Biochemist: The target is a DUF2383 domain-containing protein from Methylococcaceae.

Target sequence: MLNINKIEKLLKNEMAAAETYHQALEKFEEEAQGSEISSLQPIYEEHTEAVSELQEKIQQLGGMPPSGSGLWGSWSEALMGGAKLIGKDAMLNALLAGEKSGLDDYQDAAEDPDVPLEVSDLIKSKFMNSQQENIRVLNRLLQS

Starting binder sequence: SDEARLSVVQGLRELTERDARELAAAGDAEDERDDLVKDVGKVLEALDPRLRAIYAEGMIPRVTRILEAVDPGSESGRRLARRILSRLRRALA

Predicted structure:
């Protein structure tokens, strides 16, 4: 039996990530933080691409892709709305927390035999590698 | 300003309480309850130590009231509230 629910969870994670990076980029643009923008823009684009890919996989499997990111989207929006007040590090740490949580969920899905092989291969060959690199980028920004 | 920073934390606490109350009372929602516990963790990791403490101190009585209000037969709702409380208390230790 195919585990579409686990793929839906991954999609919700990617939607939340895309929303959170979009919010962070808007704040960095307002503050003219060019270095952060150039580092984060490609990561945002990766997440929007992952959303599209996971939506396609769910549809191909006969499921209905969730329309929203779940709870984190709303919570991250509240956090990012006050980012100027709570600091750049809070924004970067929120992005980092999301990447780490998403990577854990990808690892769990990659180990699930009821996740279709095509999806598991995409996770192992692309998504996990991307999130590991994103974590390195965010840690670098937090140190600078 | 300090007032504006505390307002952000107050907003996060209101969202956390709303969602925790809703999911503690929900029937078949274990995936969503797991996500909520993870999301509390993400907030705690994102906030600096001062704001983290303010968030956690304000949330503990709110989640305690949720735990007290949960149907005694609802193991999942009580477990959710206890998992959140554990995260919040750890953040203050």
């Amino acid at each position: 039996m195919l585990n579409i629910n686990k793929i839906e969870k991954l999609l919700k994670n990617e939607m939340a990530a895309a929303e959170t990076y979009h919010q962070a980029l808007e704040k960095f643009e307002e503050e003219a933080q060019g270095s952060e923008i150039s580092s984060l823009q490609p990561i945002y684009e990766e997440h929007t691409e992952a959303v599209s890919e996971l939506q396609e996989k769910i549809q191909q499997l006969g499921g209905m892709p969730p329309s929203g990111s779940g709870l984190w989207g709303s919570w991250s929006e509240a956090l990012m709305g006050g980012a100027k007040l709570i600091g750049k590090d809070a924004m970067l740490n929120a992005l980092l927390a999301g990447e780490k949580s998403g990577l854990d969920d990808y690892q769990d899905a990659a180990e699930d035999p009821d996740v279709p092989l095509e999806v598991s291969d995409l996770i192992k060959s692309k998504f996990m590698n991307s999130q590991q690199e994103n974590i390195r980028v965010l840690n670098r920004l937090l140190q600078s | 300003s300090d007032e504006a920073r505390l307002s952000v934390v107050q907003g996060l606490r209101e969202l956390t309480e709303r969602d925790a109350r809703e999911l503690a009372a929900a029937g078949d929602a274990e995936d969503e309850r797991d996500d909520l516990v993870k999301d509390v963790g993400k907030v705690l990791e994102a906030l600096d130590p001062r704001l983290r403490a303010i968030y956690a101190e304000g949330m503990i009585p709110r989640v305690t009231r949720i735990l007290e209000a949960v149907d005694p037969g609802s193991e999942s709702g009580r477990r959710l509230a206890r998992r959140i409380l554990s995260r919040l208390r750890r953040a203050l230790a």

Structural biologist: All the structures and binding effects we discuss are predicted by computation, not measured.

Biochemist: The first round puts T16F in the binder's first helix and L36Y in its second. What happens?

Structural biologist: The predicted effect is strongly negative. In the starting binder, T16 rests against target W75, and L36 against target L71 and W75. The variant has no reliable placement on the target. Two added aromatic rings may crowd that tryptophan, though I cannot separate their effects. The starting design remains the parent sequence, the best so far, on which the next substitutions are made.

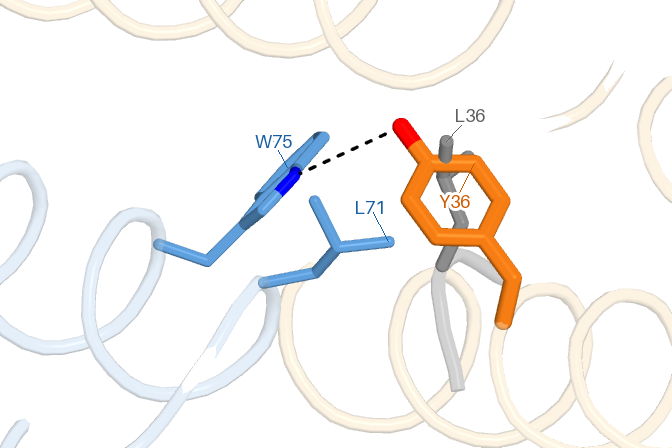
Binder L36Y beside target L71 and W75, with the old side chain gray, the new one orange and target residues blue. Only one of the repeated predictions is pictured each time, with dashes for its possible hydrogen bonds; the text goes by what most predictions agree on, which may be fewer bonds.

Biochemist: What about V8Y with D19S, both in the first helix?

Structural biologist: That pair underperforms badly in silico. Binder V8 lies against target G82 and I86, while binder D19 touches target L71 and hydrogen-bonds to W75. One side chain grows and the other loses its charge, but with no dependable model of the new complex, I cannot say which matters.

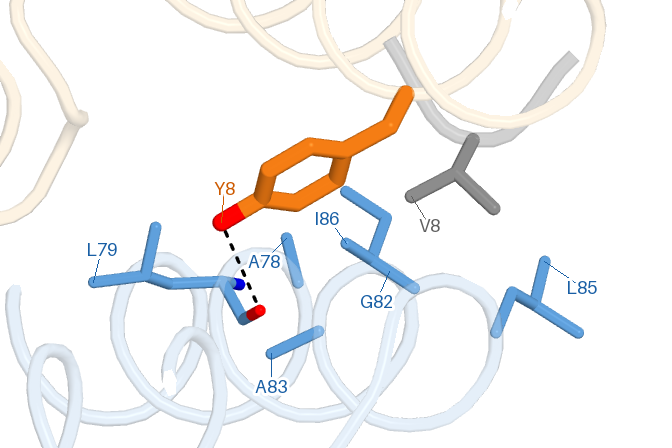
Binder V8Y with target L79, G82, L85 and I86.

Biochemist: And L23A in the first helix with D35E in the second?

Structural biologist: They are predicted to be very damaging. Binder L23 only grazes target L71, and binder D35 forms a salt bridge with target K9. The variant's position is uncertain. Glutamate keeps the charge and the leucine contact is marginal, so the old contacts hardly explain so large a drop.

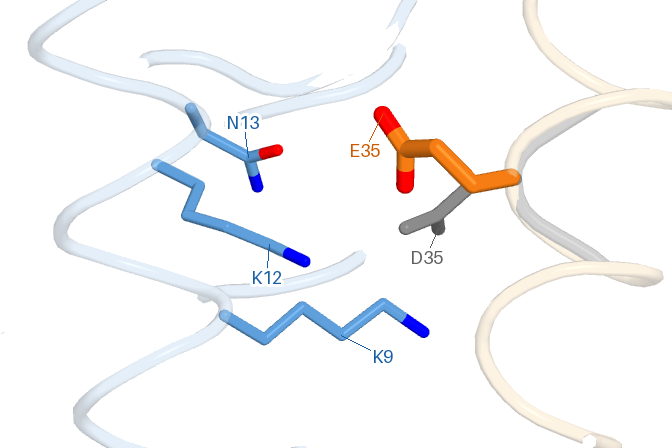
Binder D35E, overlaid on the earlier design's pose, with target K9, K12 and N13.

Biochemist: How does the binder fare with D19Y and A46K?

Structural biologist: It is far inferior by the score, and no convincing complex emerges. Tyrosine replaces the aspartate that hydrogen-bonds to target W75. Lysine puts a long, charged chain where the second helix's small A46 fits against target N93 and A94. Either could disturb the fit.

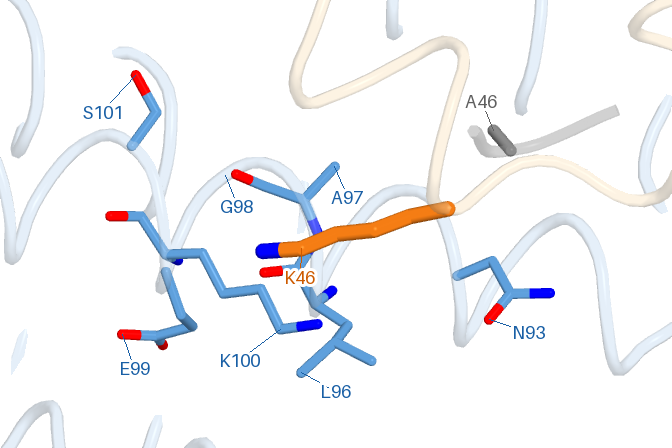
Binder A46K, superimposed on the earlier design's pose, near target N93, L96 and A97.

Biochemist: Suppose V8Y is paired with D39F, in the second helix.

Structural biologist: The predicted effect is large and positive, making this the parent sequence. Binder Y8 keeps valine's contacts with target G82 and I86, reaches L79 and A83, and hydrogen-bonds to the L79 backbone. Glycine has no side chain, which probably leaves room for the ring. Binder F39 meets target W72 and W75 as the aspartate does, but an aromatic ring plausibly suits those tryptophans better than a charge that is costly to bury.

Elsewhere, binder L12 gains target A78 and binder D35 hydrogen-bonds to target W72, while binder A4 and R5 stop packing against target L85. Neither substitution is tested alone, so the credit goes to the pair.

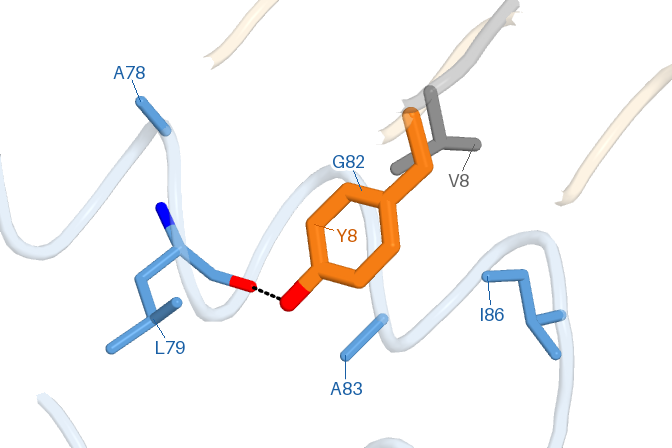
Binder V8Y with target L79, G82, A83 and I86, the old binder overlaid on the new pose.

Biochemist: From that parent sequence, what do A4L and the reversal Y8V do?

Structural biologist: They are predicted to impair binding severely, leaving no trustworthy arrangement of the two proteins. Valine cannot make tyrosine's side-chain hydrogen bond to the backbone of target L79. That may be the cause, but leucine also adds bulk early in the first helix, where binder A4 just brushes target I86.

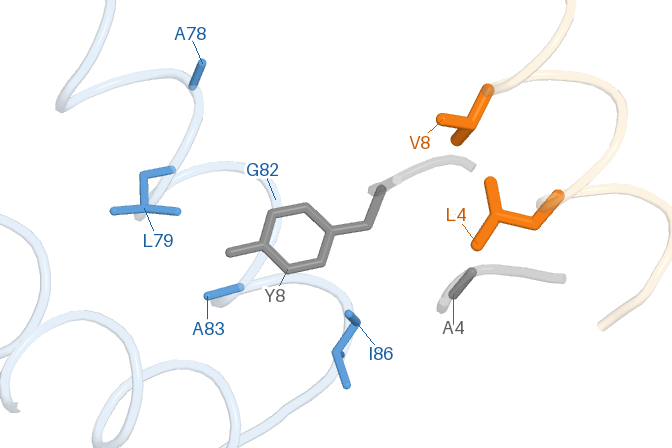
Binder Y8V and A4L, placed on the earlier design's pose, with target L79, G82 and I86.

Biochemist: What comes of D19S together with F39Q?

Structural biologist: This variant falls far below the parent sequence by the score. Binder S19 still hydrogen-bonds to target W75, and binder Q39 still lies against target W72 and W75. Nearby contacts shuffle, with binder T16 and V43 gaining that W75 and binder D35 losing it. I suspect a polar amide is a poor replacement for a phenyl ring here, although the serine may contribute.

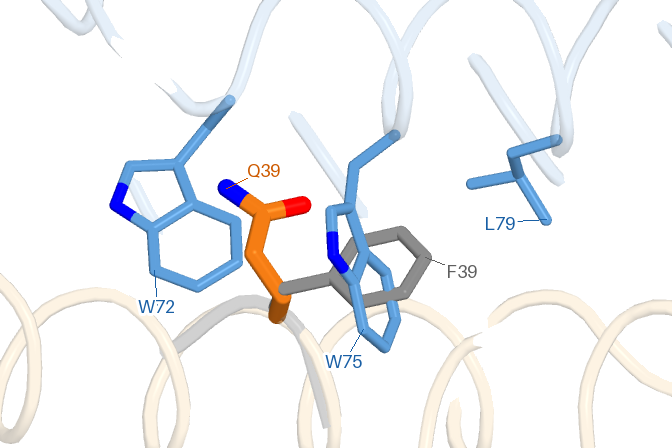
Binder F39Q among target W72, W75 and L79.

Biochemist: And if the second helix takes F39K and A46H?

Structural biologist: The effect is predicted to be sharply negative, and the binder cannot be placed with confidence. Lysine brings a charge to where F39 meets target W72 and W75. Histidine enlarges binder A46, which in this parent sequence touches target L79. Lost aromatic packing and crowding are both plausible.

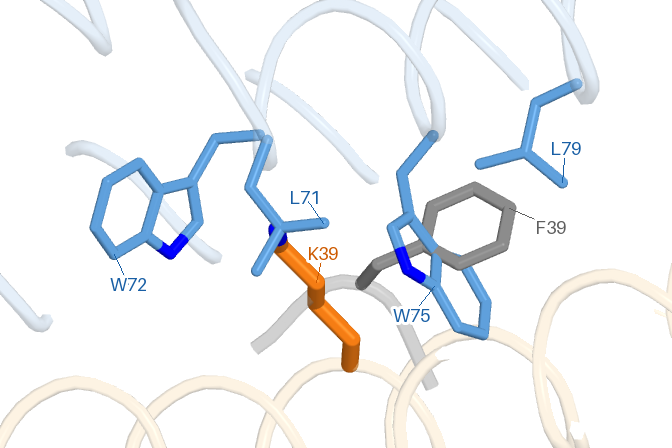
Binder F39K with target L71, W72, W75 and L79.

Biochemist: The next round combines Y8V and F39N. How does it compare?

Structural biologist: It underperforms by a wide margin in silico, with no credible docked structure. The binder gives up both the tyrosine lying across target L79, G82, A83 and I86 and the phenylalanine against the target's tryptophans. Smaller replacements probably cover too little of this largely nonpolar surface. Y8 and F39 stay.

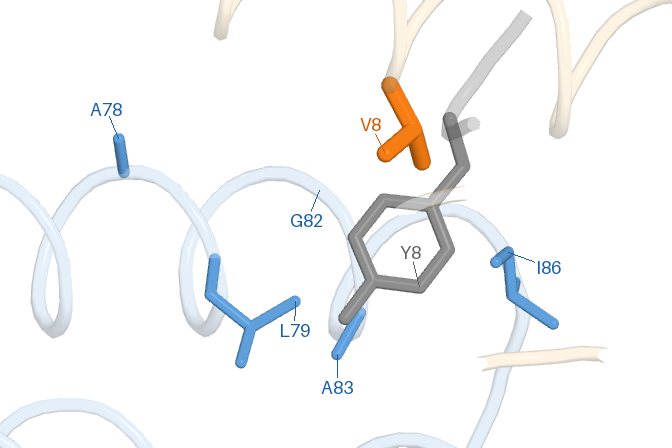
Binder Y8V alongside target L79, G82, A83 and I86.

Biochemist: What about two lysine substitutions in the second helix, K38V and K42V?

Structural biologist: Together they are predicted to be advantageous, and both join the parent sequence. Binder K38 touches target W72 and forms a salt bridge with D105, but also sits near the target's positively charged K9. V38 keeps just the tryptophan contact. Binder position 42 moves from target W72 and G98 to A94 and A97, small nonpolar partners that suit valine. Binder A4 and R5 also regain target L85. Relief of charge repulsion and a better nonpolar fit may outweigh the lost salt bridge.

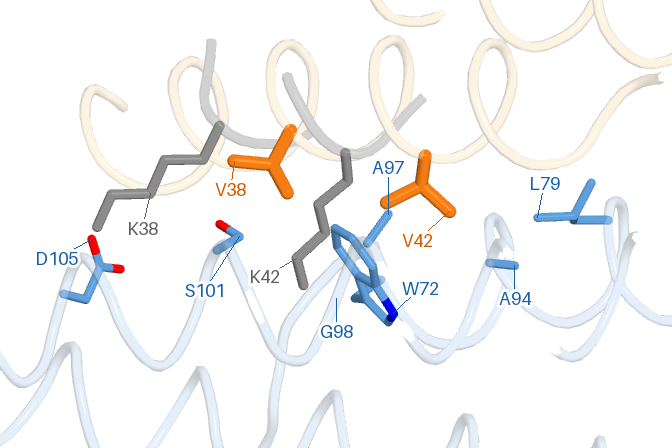
Binder K42V and K38V with target W72, A94, A97, G98 and D105.

Biochemist: How do L12M in the first helix and D31P in the second turn out?

Structural biologist: The result is inferior by the score. Binder M12 touches target A78 and L79 just as leucine does. Binder D31, however, lies against target K9 and forms a salt bridge with K12, whereas proline merely skims K12. The missing charge pair seems the likelier cause, and proline can also strain a helix.

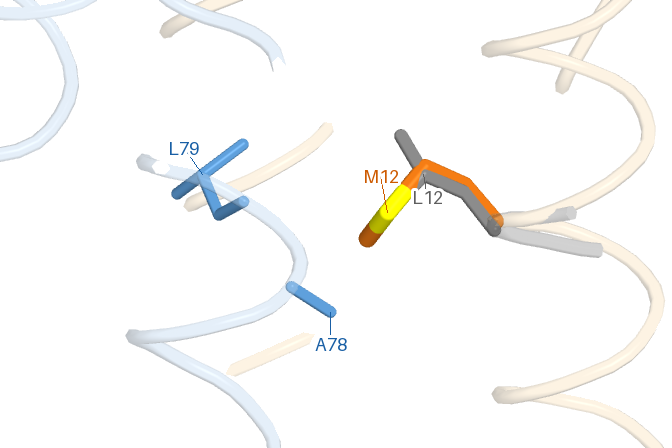
Binder L12M next to target A78 and L79.

Biochemist: What if the binder carries L23D and D31E?

Structural biologist: Binding is predicted to be greatly impaired. In the parent sequence, L23 now rests on target W75, while D31 engages target K9 and K12. Neither replacement holds a consistent contact, and the binder sits differently on the target. Aspartate is probably a poor stand-in for leucine beside the tryptophan, and keeping a negative charge at position 31 does not preserve the salt bridge in this pairing.

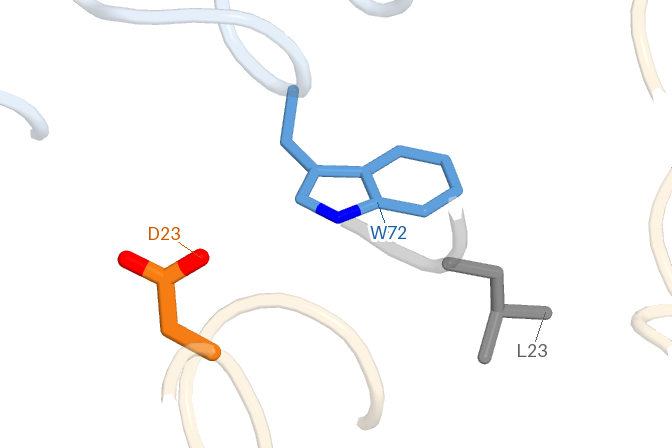
Binder L23D and target W72, with the old binder superimposed on the new pose.

Biochemist: And L12Y with L23V, both on the first helix?

Structural biologist: That combination is predicted to be highly damaging, and its bound geometry is unresolved. Tyrosine may be too large for the place binder L12 fills against target A78 and L79, while valine at binder position 23 may fall short of target W75.

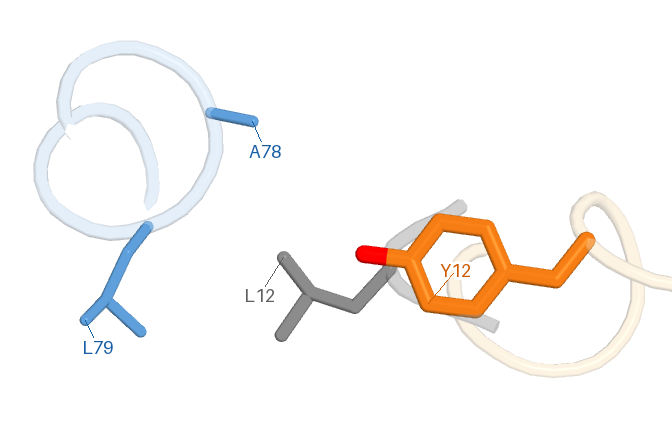
Binder L12Y, overlaid on the earlier design's pose, with target A78 and L79.

Biochemist: What is the effect of D31N and E45H, along the second helix?

Structural biologist: The predicted effect is negative. Binder H45 keeps glutamate's contact with target A97 and adds N93. Neutral N31, though, loses the salt bridge to target K12 and scarcely reaches K9. As with proline, this suggests the aspartate's charge pairing is useful, although the histidine could share the blame.

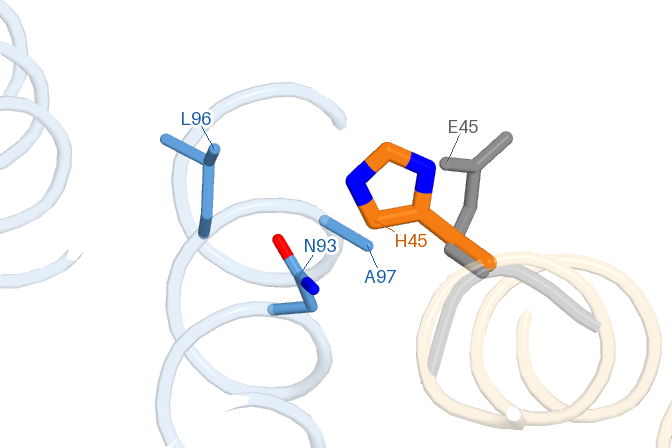
Binder E45H near target N93, L96 and A97.

Biochemist: How about R5M in the first helix with A46Y in the second?

Structural biologist: In silico, it underperforms heavily. Binder M5 touches target L85 and I86 but lacks arginine's hydrogen bond to the L85 backbone. Binder A46 sits against target A90 and A94, whereas tyrosine reaches L79 and I86 and hydrogen-bonds to the L79 backbone. Binder Y8 loses its own bond to that backbone and its contact with target I86, bonding to the backbone of target A78 instead. The two tyrosines appear to compete for one patch.

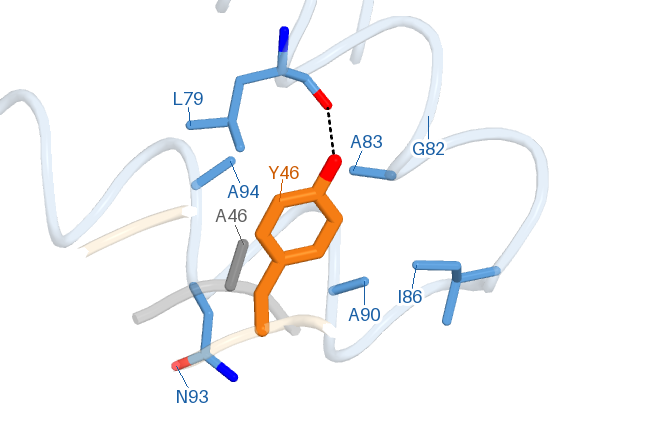
Binder A46Y with target L79, I86, A90 and A94.

Biochemist: What happens with two isoleucines, L36I and F39I?

Structural biologist: They are predicted to impair binding. Binder position 36 keeps target W75. Binder I39 retains both target tryptophans but trades L79 for L71. Elsewhere, binder L12 loses target A78 and binder L23 loses target W75, although other contacts form. Nonpolar character alone seems insufficient, and side-chain shape probably matters at one or both positions.

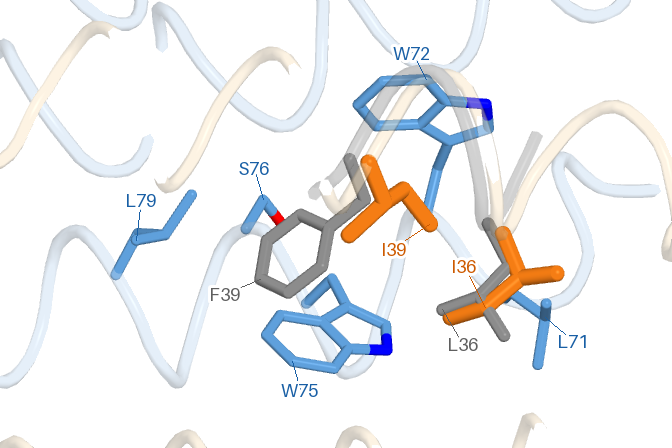
Binder F39I and L36I with target L71, W72, W75 and L79.

Biochemist: And D35M with V43I, also in the second helix?

Structural biologist: This pair outperforms the parent sequence in silico and is carried forward. Binder D35 forms a salt bridge with target K9 and touches W72 and W75. Methionine instead lies against target K9, K12 and W72, where its flexible nonpolar chain may suit the lysines' hydrocarbon stems and the indole ring. Binder D34 takes over the salt bridge to target K9, and binder D31 adds packing against target K12. Binder V43 has only a glancing contact with target L79, and I43 has no persistent one. The contacts therefore point to methionine, but its effect is not isolated.

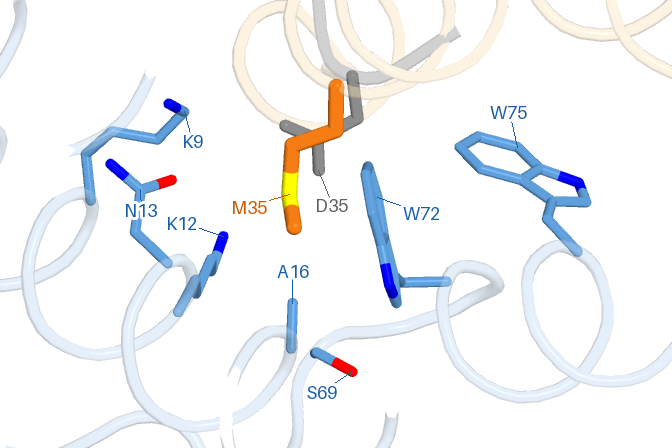
Binder D35M with target K9, K12, W72 and W75.

Biochemist: Which design is best overall?

Structural biologist: The one carrying V8Y, D35M, K38V, D39F, K42V and V43I. It is far superior to the start by the score, and its interface is predicted with confidence.

Final binder sequence: SDEARLSYVQGLRELTERDARELAAAGDAEDERDMLVVFVGVILEALDPRLRAIYAEGMIPRVTRILEAVDPGSESGRRLARRILSRLRRALA

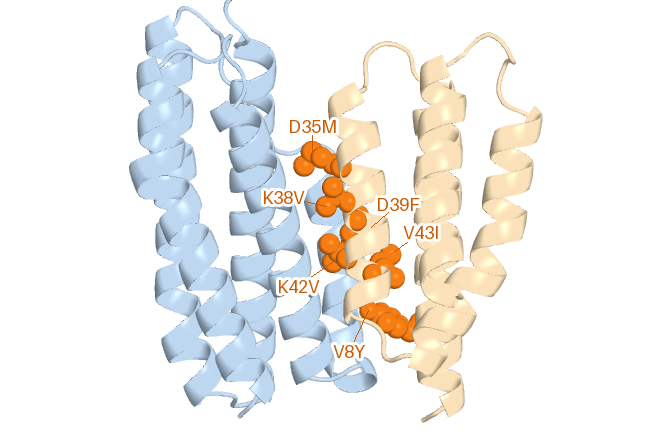
The whole final complex, with the target pale blue, the binder pale orange and side chains that differ from the start as orange spheres.

Biochemist: So what does this target want from a binder?

Structural biologist: The predictions favor two helices covering the nonpolar surface around target W72, W75 and L79. Binder F39 touches all three. Binder L15, L23 and L36 surround target W75, binder D19 hydrogen-bonds to it, and binder M35 and V38 cover target W72. Further along, the favored binder has a tyrosine at position 8, lying over target G82 and bonding to the L79 backbone, with binder L12 beside it and binder A4 and R5 against target L85.

Compact side chains at binder positions 42 and 46 suit target A90, A94 and A97. Negative charge appears best placed at the edge, where binder D31 and D34 pair with target K12 and K9.

Since substitutions come in pairs, advice on any single position is an inference. Still, the predictions disfavor variants with polar or charged residues at binder position 39, bulky ones at 46, shorter ones at 23, a return to valine at 8, or a replacement for aspartate at 31.